The binder covers a largely hydrophobic stretch of magnesium-dependent phosphatase-1 from Chiloscyllium, spanning strands, flanking helices and polar loops. It is a 69-residue miniprotein that meets this surface mainly with its first helix and a short strand near its C-terminus. All structures and effects here are computed, by comparing predicted interfaces, and none is measured.

Target: MAKPKLVVFDLDYTLWPFWVDTHVDPPFRKERNGKIVDSAGRTINLYAEVTEVLQTLQRDGIQIAAASRTGEVAGANQLLNLFKLDSYFIQKEIYPGSKVTHFTRINQATRTQFSEMIFFDDEHRNIVDVGKLGE

Starting binder: MEKFPPLPPYLNKKEREKIIMKIIKLFLKLAFEIFDKYDDEEEAKKELKKLIEEFKKKYGDERNVLIIN

Backbone model:
């Protein structure tokens, strides 16, 4: 096993405490006071310290990617943009389907071996499916 | 010595939301310290596997972590 070079984050319940396709109403906007809201006026927040964790990884030379199975592709990308997170991610894979596809594309796009990746996800099924890539 | 302290037992949902990145940050710090400490990849791999199991034991109800082998 090589030293990890890439950290891959899920989005829902990893960067923010909701399902972007279910719990909130895209499109999103930034109000004049800096608040980010959905179309129903609901305030949208990341988990605490998300930006700090991403900044620390980037400062330490660790690459960052996103992998999400959401069908709300436009809304997820809009949130990453409004929260100014885009520049942290060298690769974003956001679309439905097994995360085996997401990780195969991340591997190809970043030239990072699977054995060099750390993955955080709140859903056990995704951990099981992606773990098969190391077999 | 515990590498991962237990979560406070009285955390409500909002308080747990505040600690998700803290436990991720702690895991990442310890994981990369293993590779600073151990030059031998097999020793580093063994220690990282232990770290993953300890993380799952302490925080697996809140967050999953995987190193792809």
């Amino acid at each position: 096993m090589a030293k990890p070079k890439l950290v891959v984050f899920d989005l829902d319940y990893t960067l923010w405490p909701f399902w972007v396709d279910t719990h909130v109403d895209p499109p999103f906007r930034k109000e004049r006071n800096g608040k980010i809201v959905d179309s129903a006026g609901r305030t949208i927040n990341l988990y605490a310290e998300v930006t700090e964790v991403l900044q620390t990884l980037q400062r330490d030379g660790i690459q960052i990617a996103a992998a999400s199975r959401t069908g709300e592709v436009a809304g997820a990308n809009q949130l990453l943009n409004l929260f100014k997170l885009d520049s942290y991610f060298i690769q974003k894979e956001i679309y439905p389907g097994s995360k085996v596809t997401h990780f195969t594309r991340i591997n190809q796009a970043t030239r990072t071996q699977f054995s060099e990746m750390i993955f955080f996800d709140d859903e056990h099924r995704n951990i099981v499916d992606v773990g098969k890539l190391g077999e | 010595m515990e590498k991962f302290p237990p979560l406070p037992p009285y955390l409500n949902k909002k308080e747990r939301e505040k600690i998700i990145m803290k436990i991720i940050k702690l895991f990442l710090k310890l994981a990369f310290e293993i590779f600073d400490k151990y030059d031998d990849e097999e020793e580093a791999k063994k220690e990282l596997k232990k770290l993953i199991e300890e993380f799952k034991k302490k925080y697996g109800d809140e967050r999953n972590v995987l190193i792809i082998n």

Each trial mutates the current lead, initially the starting binder. Mutated residues belong to the binder, and the partners they touch belong to the target.

Problem: Good or bad for binding: phenylalanine 35 to tyrosine, leucine 66 to histidine and isoleucine 67 to leucine? Phe35 touches target Lys3 and Pro4, Leu66 pairs backbones with Phe119 and contacts Ile127, Val130 and Gly131, and Ile67 meets Met1 and Ile118.

Solution: Very bad, by prediction. Tyr35 adds Met1 and Ala2, but His66 keeps only Ile127 and Leu67 has no stable partner. Polar histidine probably suits this greasy site poorly.

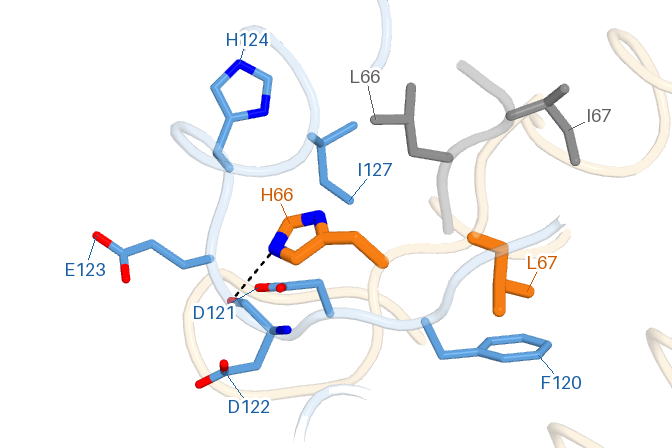
Leucine 66 to histidine and isoleucine 67 to leucine near target Phe120 and Ile127, overlaid, with old side chains gray, new ones orange and target residues blue. Each close-up shows one of several predicted models, with close polar atoms joined by dashes; the text goes by what most predictions agree on, which may be fewer bonds.

Problem: Do isoleucine 20 to lysine, lysine 25 to arginine and leucine 30 to lysine improve the fit? Ile20 touches target Tyr47, Lys25 forms a salt bridge with Glu52, and Leu30 has no stable partner.

Solution: No, predicted binding is essentially unchanged, and the lead stays. Arg25 bridges to Glu49 instead. Lys20 hydrogen-bonds to the Tyr13 backbone while binder Arg63 loses its bonds to Tyr13 and Thr14, so gains and losses may cancel.

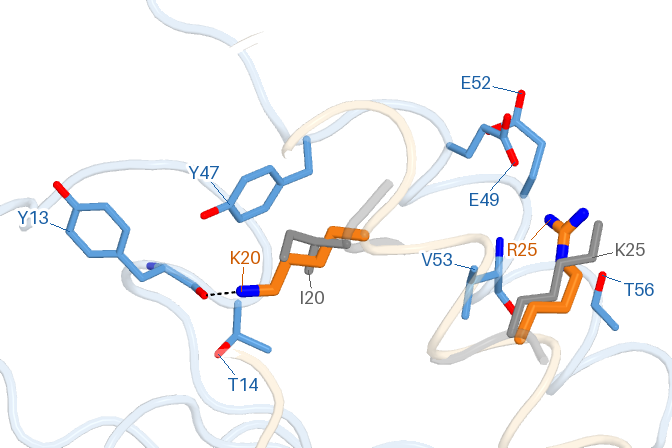
Lysine 25 to arginine and isoleucine 20 to lysine, with target Tyr13, Tyr47, Glu49 and Glu52.

Problem: Will isoleucine 24 to leucine, phenylalanine 32 to asparagine and glutamate 41 to aspartate strengthen or weaken binding? Ile24 touches target Phe120, Phe32 sits among Lys3, Pro4, Ile62 and Ile118, and Glu41 grazes the N-terminus.

Solution: They are predicted to weaken it greatly, leaving no reliable placement. Replacing a well-surrounded aromatic ring with a small amide is a plausible cause.

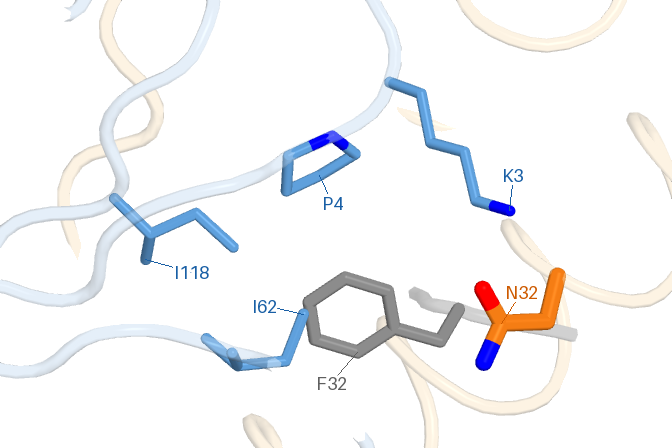
Phenylalanine 32 to asparagine, with target Lys3, Pro4, Ile62 and Ile118.

Problem: Are lysine 45 to leucine, arginine 63 to glycine and isoleucine 68 to leucine likely to strengthen binding? Lys45 touches target Met1, Arg63 hydrogen-bonds to Tyr13 and Thr14, and Ile68 nestles among Phe103, Phe114, Met117, Val130 and Leu133.

Solution: No, they probably weaken it. Leu45 adds Ala2, but the binder shifts, Gly63 loses the hydrogen bonds and Leu68 moves to Phe120. Either lost anchor could matter.

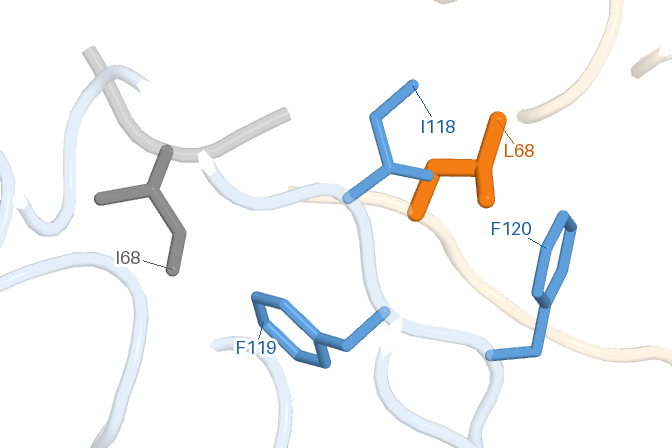
Isoleucine 68 to leucine, overlaid near target Ile118, Phe119 and Phe120.

Problem: Are glutamate 17 to leucine, lysine 18 to tyrosine and phenylalanine 27 to tyrosine bad news for binding? Glu17 touches target Pro17 and Tyr47, Lys18 grazes Ala48, and Phe27 lies against Ile118 and Phe120.

Solution: Yes, predicted binding suffers badly, and the binder's position becomes uncertain. A hydroxyl at 27 may be unwelcome among hydrophobic partners, though the cause is unresolved.

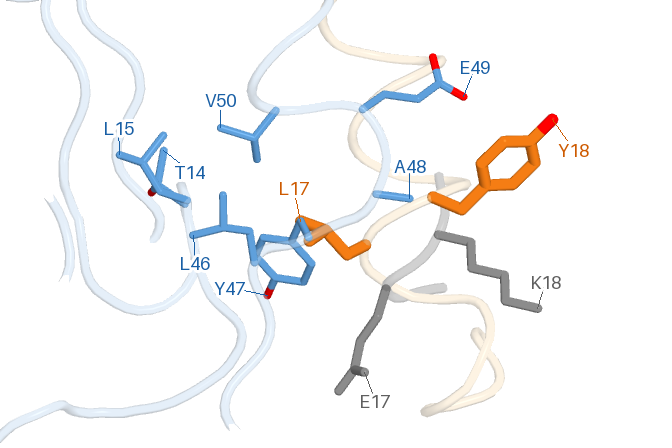
Glutamate 17 to leucine and lysine 18 to tyrosine, laid onto the earlier pose near target Tyr47 and Ala48.

Problem: Good or bad for binding: glutamate 41 to arginine, leucine 48 to methionine and arginine 63 to asparagine? Glu41 and Leu48 skim the target's N-terminus, while Arg63 bonds to Tyr13 and Thr14.

Solution: Bad, in the model. Arg41 reaches Ala2 and Met48 reaches Met1, but Asn63 holds nothing steadily. Like glycine, it may be too short to reach the loop.

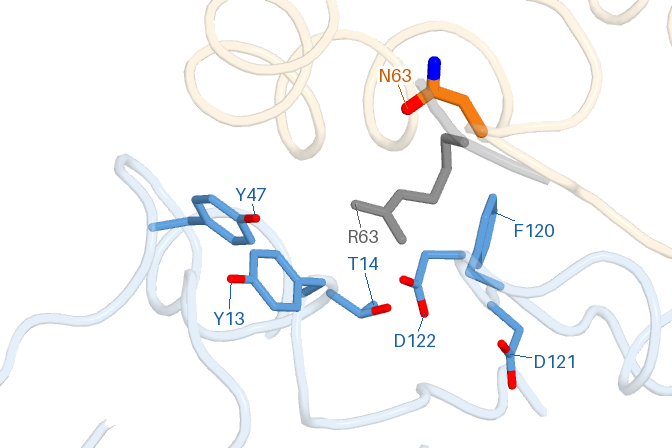
Arginine 63 to asparagine, with target Tyr13, Thr14 and Asp122.

Problem: Do isoleucine 24 to threonine, leucine 28 to glutamate and isoleucine 68 to valine improve complementarity? Ile24 touches target Phe120, Leu28 touches Leu57, Ile118 and Phe120, and Ile68 sits by Phe114 and Met117.

Solution: No, computed binding worsens sharply, with no trustworthy complex. All three remove hydrophobic surface, and burying a charge at 28 is probably especially costly.

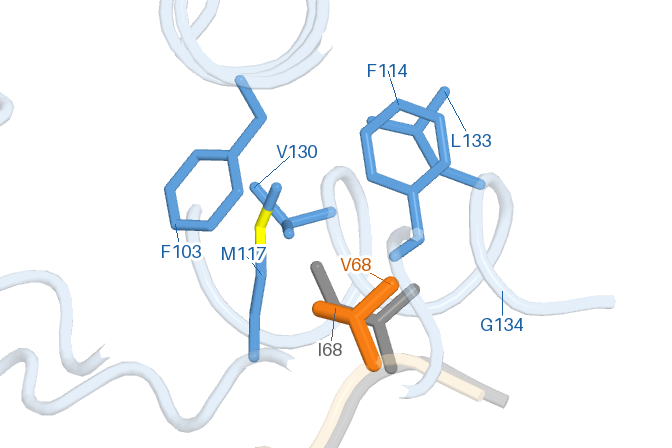
Isoleucine 68 to valine, with target Phe103, Phe114, Met117 and Val130.

Problem: Will phenylalanine 35 to leucine, glutamate 41 to alanine and leucine 66 to tyrosine strengthen or weaken binding? Phe35 covers target Lys3 and Pro4, Glu41 brushes Met1 and Ala2, and Leu66 lies between Phe119 and the Ile127 helix.

Solution: They are predicted to weaken it severely, and no convincing pose emerges. Losing the ring at 35 or crowding position 66 could be responsible.

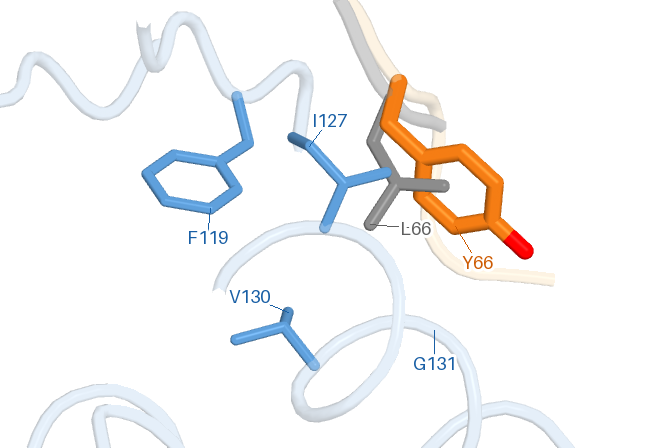
Leucine 66 to tyrosine, with target Phe119, Ile127, Val130 and Gly131.

Problem: Are glutamate 17 to aspartate, phenylalanine 27 to methionine and arginine 63 to lysine likely to strengthen binding? Glu17 meets target Pro17 and Tyr47, Phe27 meets Ile118 and Phe120, and Arg63 engages Tyr13, Thr14 and Asp122.

Solution: Yes, likely, and all three carry forward in a new lead. Asp17 keeps Tyr47 and Met27 keeps Phe120. Lys63 preserves the hydrogen bonds and adds Asp121, while binder Leu28 gains Val7. Flexible side chains may let the helix settle better, but no mutation can be credited alone.

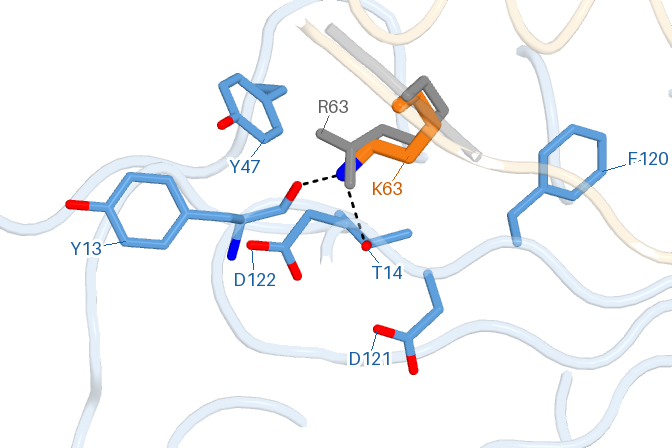
Arginine 63 to lysine, with target Tyr13, Thr14, Asp121 and Asp122.

Problem: Are isoleucine 20 to phenylalanine, methionine 21 to tryptophan and asparagine 69 to alanine bad news? Ile20 touches target Tyr47, Met21 spans Ala48, Glu49, Val50 and Val53, and Asn69 makes only glancing contacts.

Solution: Yes, modelled binding falls steeply. Phe20 loses Tyr47, and Trp21 trades Ala48 and Val53 for Thr14 and Tyr47. The large rings may disturb the helix's seating, since binder Leu28 also loses Ile118.

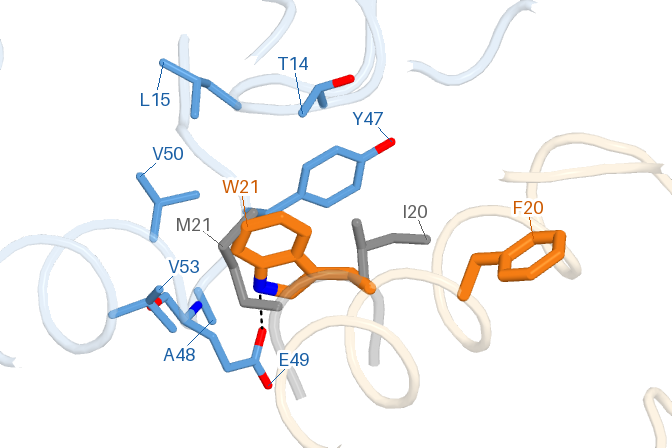
Methionine 21 to tryptophan and isoleucine 20 to phenylalanine, with target Thr14, Tyr47, Val50 and Val53.

Problem: Good or bad for binding: lysine 13 to isoleucine, isoleucine 24 to leucine and isoleucine 67 to alanine? Lys13 grazes target Pro17, Ile24 touches Phe120, and Ile67 touches Ile118.

Solution: Very bad, the prediction says. Ile13 has no partner, Leu24 still meets Phe120, and Ala67 loses Ile118. That lost packing may contribute, but the contacts hardly explain so large a drop.

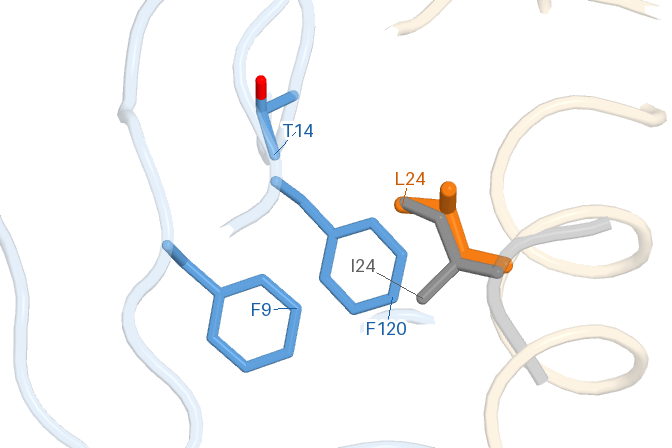
Isoleucine 24 to leucine, with target Phe9, Thr14 and Phe120.

Problem: Do aspartate 17 to proline, phenylalanine 35 to leucine and valine 65 to isoleucine improve the fit? Asp17 touches target Tyr47, Phe35 covers Met1, Lys3 and Pro4, and Val65 touches Phe120.

Solution: No, predicted binding is far worse, without a dependable pose. Proline may disrupt the helix, and leucine at 35 again accompanies a lost complex.

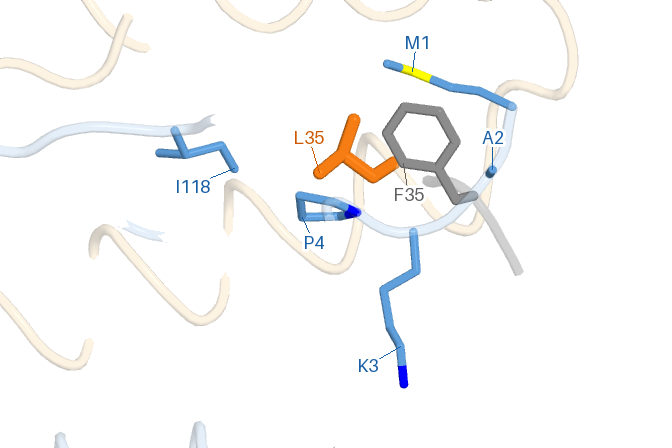
Phenylalanine 35 to leucine, with target Met1, Lys3 and Pro4.

Problem: Will isoleucine 20 to valine, leucine 66 to tyrosine and asparagine 69 to glycine strengthen or weaken binding? Ile20 touches target Tyr47, Leu66 sits among Phe119, Ile127, Val130 and Gly131, and Asn69 skims the surface.

Solution: They are predicted to weaken it. Val20 keeps Tyr47 and Gly69 stays peripheral. Tyr66 retains the backbone pairing but packs only against Ile127, suggesting that its ring, like histidine's, fits poorly.

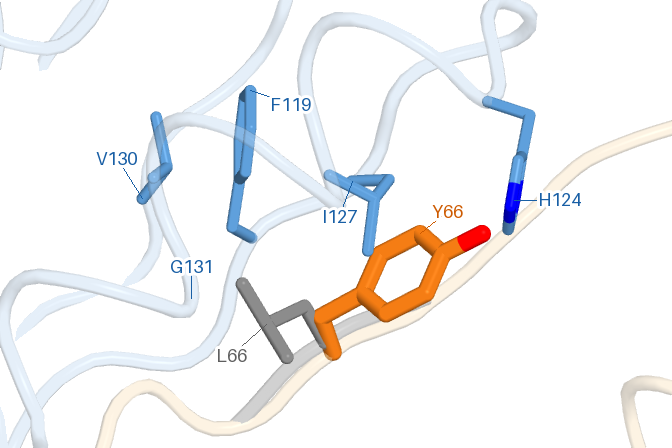
Leucine 66 to tyrosine, with target Phe119, His124, Ile127 and Val130.

Problem: Are lysine 13 to alanine, alanine 31 to methionine and valine 65 to leucine likely to strengthen binding? Lys13 brushes target Pro17, Ala31 brushes Ile118, and Val65 rests on Phe120.

Solution: No, they probably weaken it greatly. Leu65 keeps Phe120 and Met31 gains Ile118, but binder Leu28 loses Val7 and Ile118, and Ile20 loses Tyr47. The extra bulk may prop the helix away.

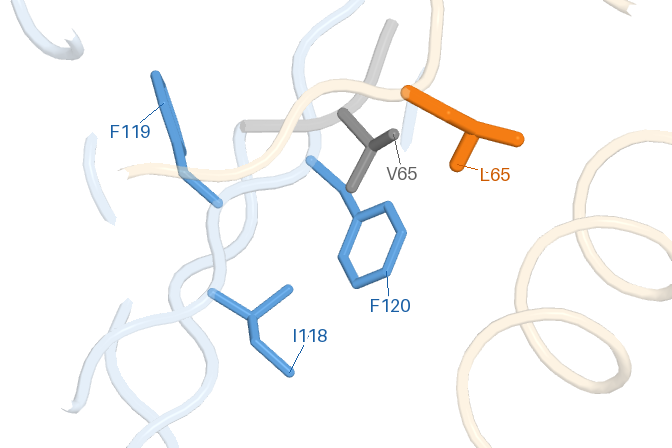
Valine 65 to leucine, with target Ile118, Phe119 and Phe120.

Problem: Are lysine 25 to histidine, glutamate 62 to arginine and isoleucine 68 to tyrosine bad news? Lys25 bridges to target Glu52, Glu62 grazes Asp122, and Ile68 occupies the hydrophobic patch around Phe114.

Solution: Yes, predicted binding suffers. His25 loses the salt bridge and Arg62 remains marginal. Tyr68 hydrogen-bonds to the Val130 backbone but leaves Phe103, Met117 and Leu133, apparently a poor trade.

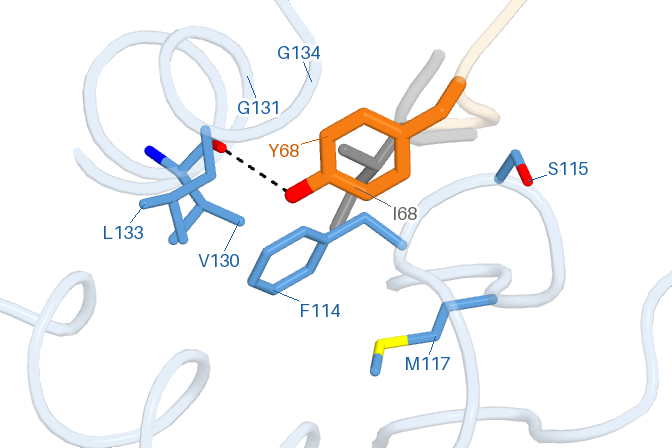
Isoleucine 68 to tyrosine, with target Phe114, Met117, Val130 and Leu133.

Problem: Good or bad for binding: phenylalanine 35 to tyrosine, alanine 44 to valine and lysine 63 to glutamine? Phe35 covers target Met1, Lys3 and Pro4, Ala44 has no stable partner, and Lys63 bonds to Tyr13 and Thr14.

Solution: Good, by prediction, and all three carry forward. Tyr35 adds Ala2 and Val44 reaches Met1. Gln63 keeps both bonds and adds others to the Asp121 and Asp122 backbones, plausibly because its amide both donates and accepts. These gains seem to outweigh binder Ile68 losing Phe103 and Val130. They also suggest that Tyr35 was not the first trial's problem.

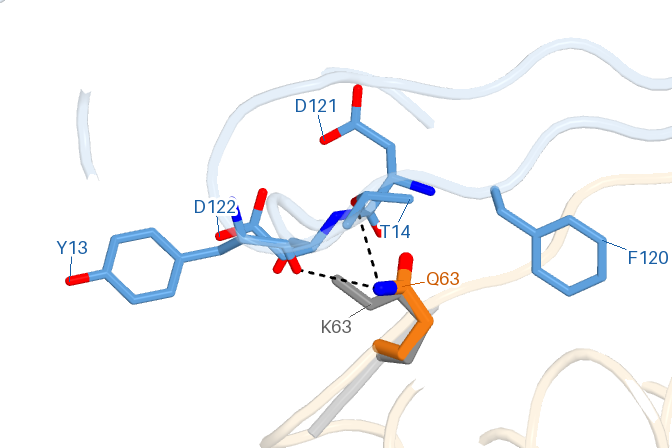
Lysine 63 to glutamine, with target Tyr13, Thr14, Asp121 and Asp122.

This last lead is the best design, predicted to bind far better than the start, with a confidently modelled interface. Its changed residues are Asp17, Met27, Tyr35, Val44 and Gln63.

Final binder: MEKFPPLPPYLNKKERDKIIMKIIKLMLKLAFEIYDKYDDEEEVKKELKKLIEEFKKKYGDEQNVLIIN

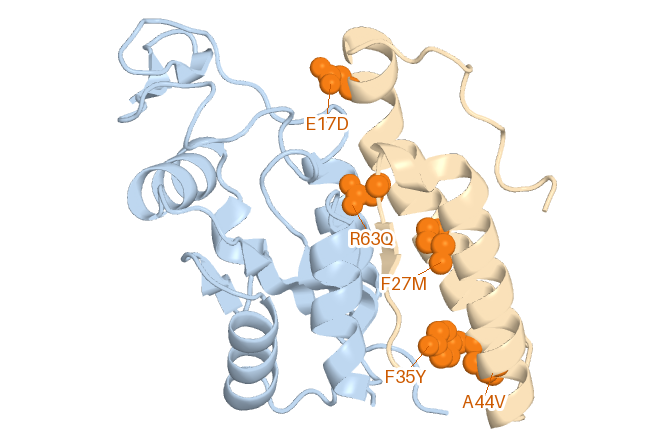
The final complex, target pale blue and binder pale orange, with side chains that differ from the start as orange spheres.

Because mutations came in groups, the lessons for individual positions are inferences. The predictions favor a hydrophobic helix face, with binder Met21 against target Val50 and Val53, and Ile24, Met27, Leu28 and Phe32 across the Ile118 and Phe120 surface. They favor an aromatic ring at 35 over the target's N-terminus, and positive side chains at 22 and 25 facing Glu49 and Glu52.

Along the binder's strand, they favor backbone pairing with target Phe119 and Asp121, and the original Val65, Leu66, Ile67 and Ile68. Position 63 does best with a polar side chain long enough to reach Tyr13 and Thr14, such as glutamine or lysine. They disfavor short residues at 63, polar replacements in the hydrophobic core, and bulky rings at 20, 21, 66 and 68.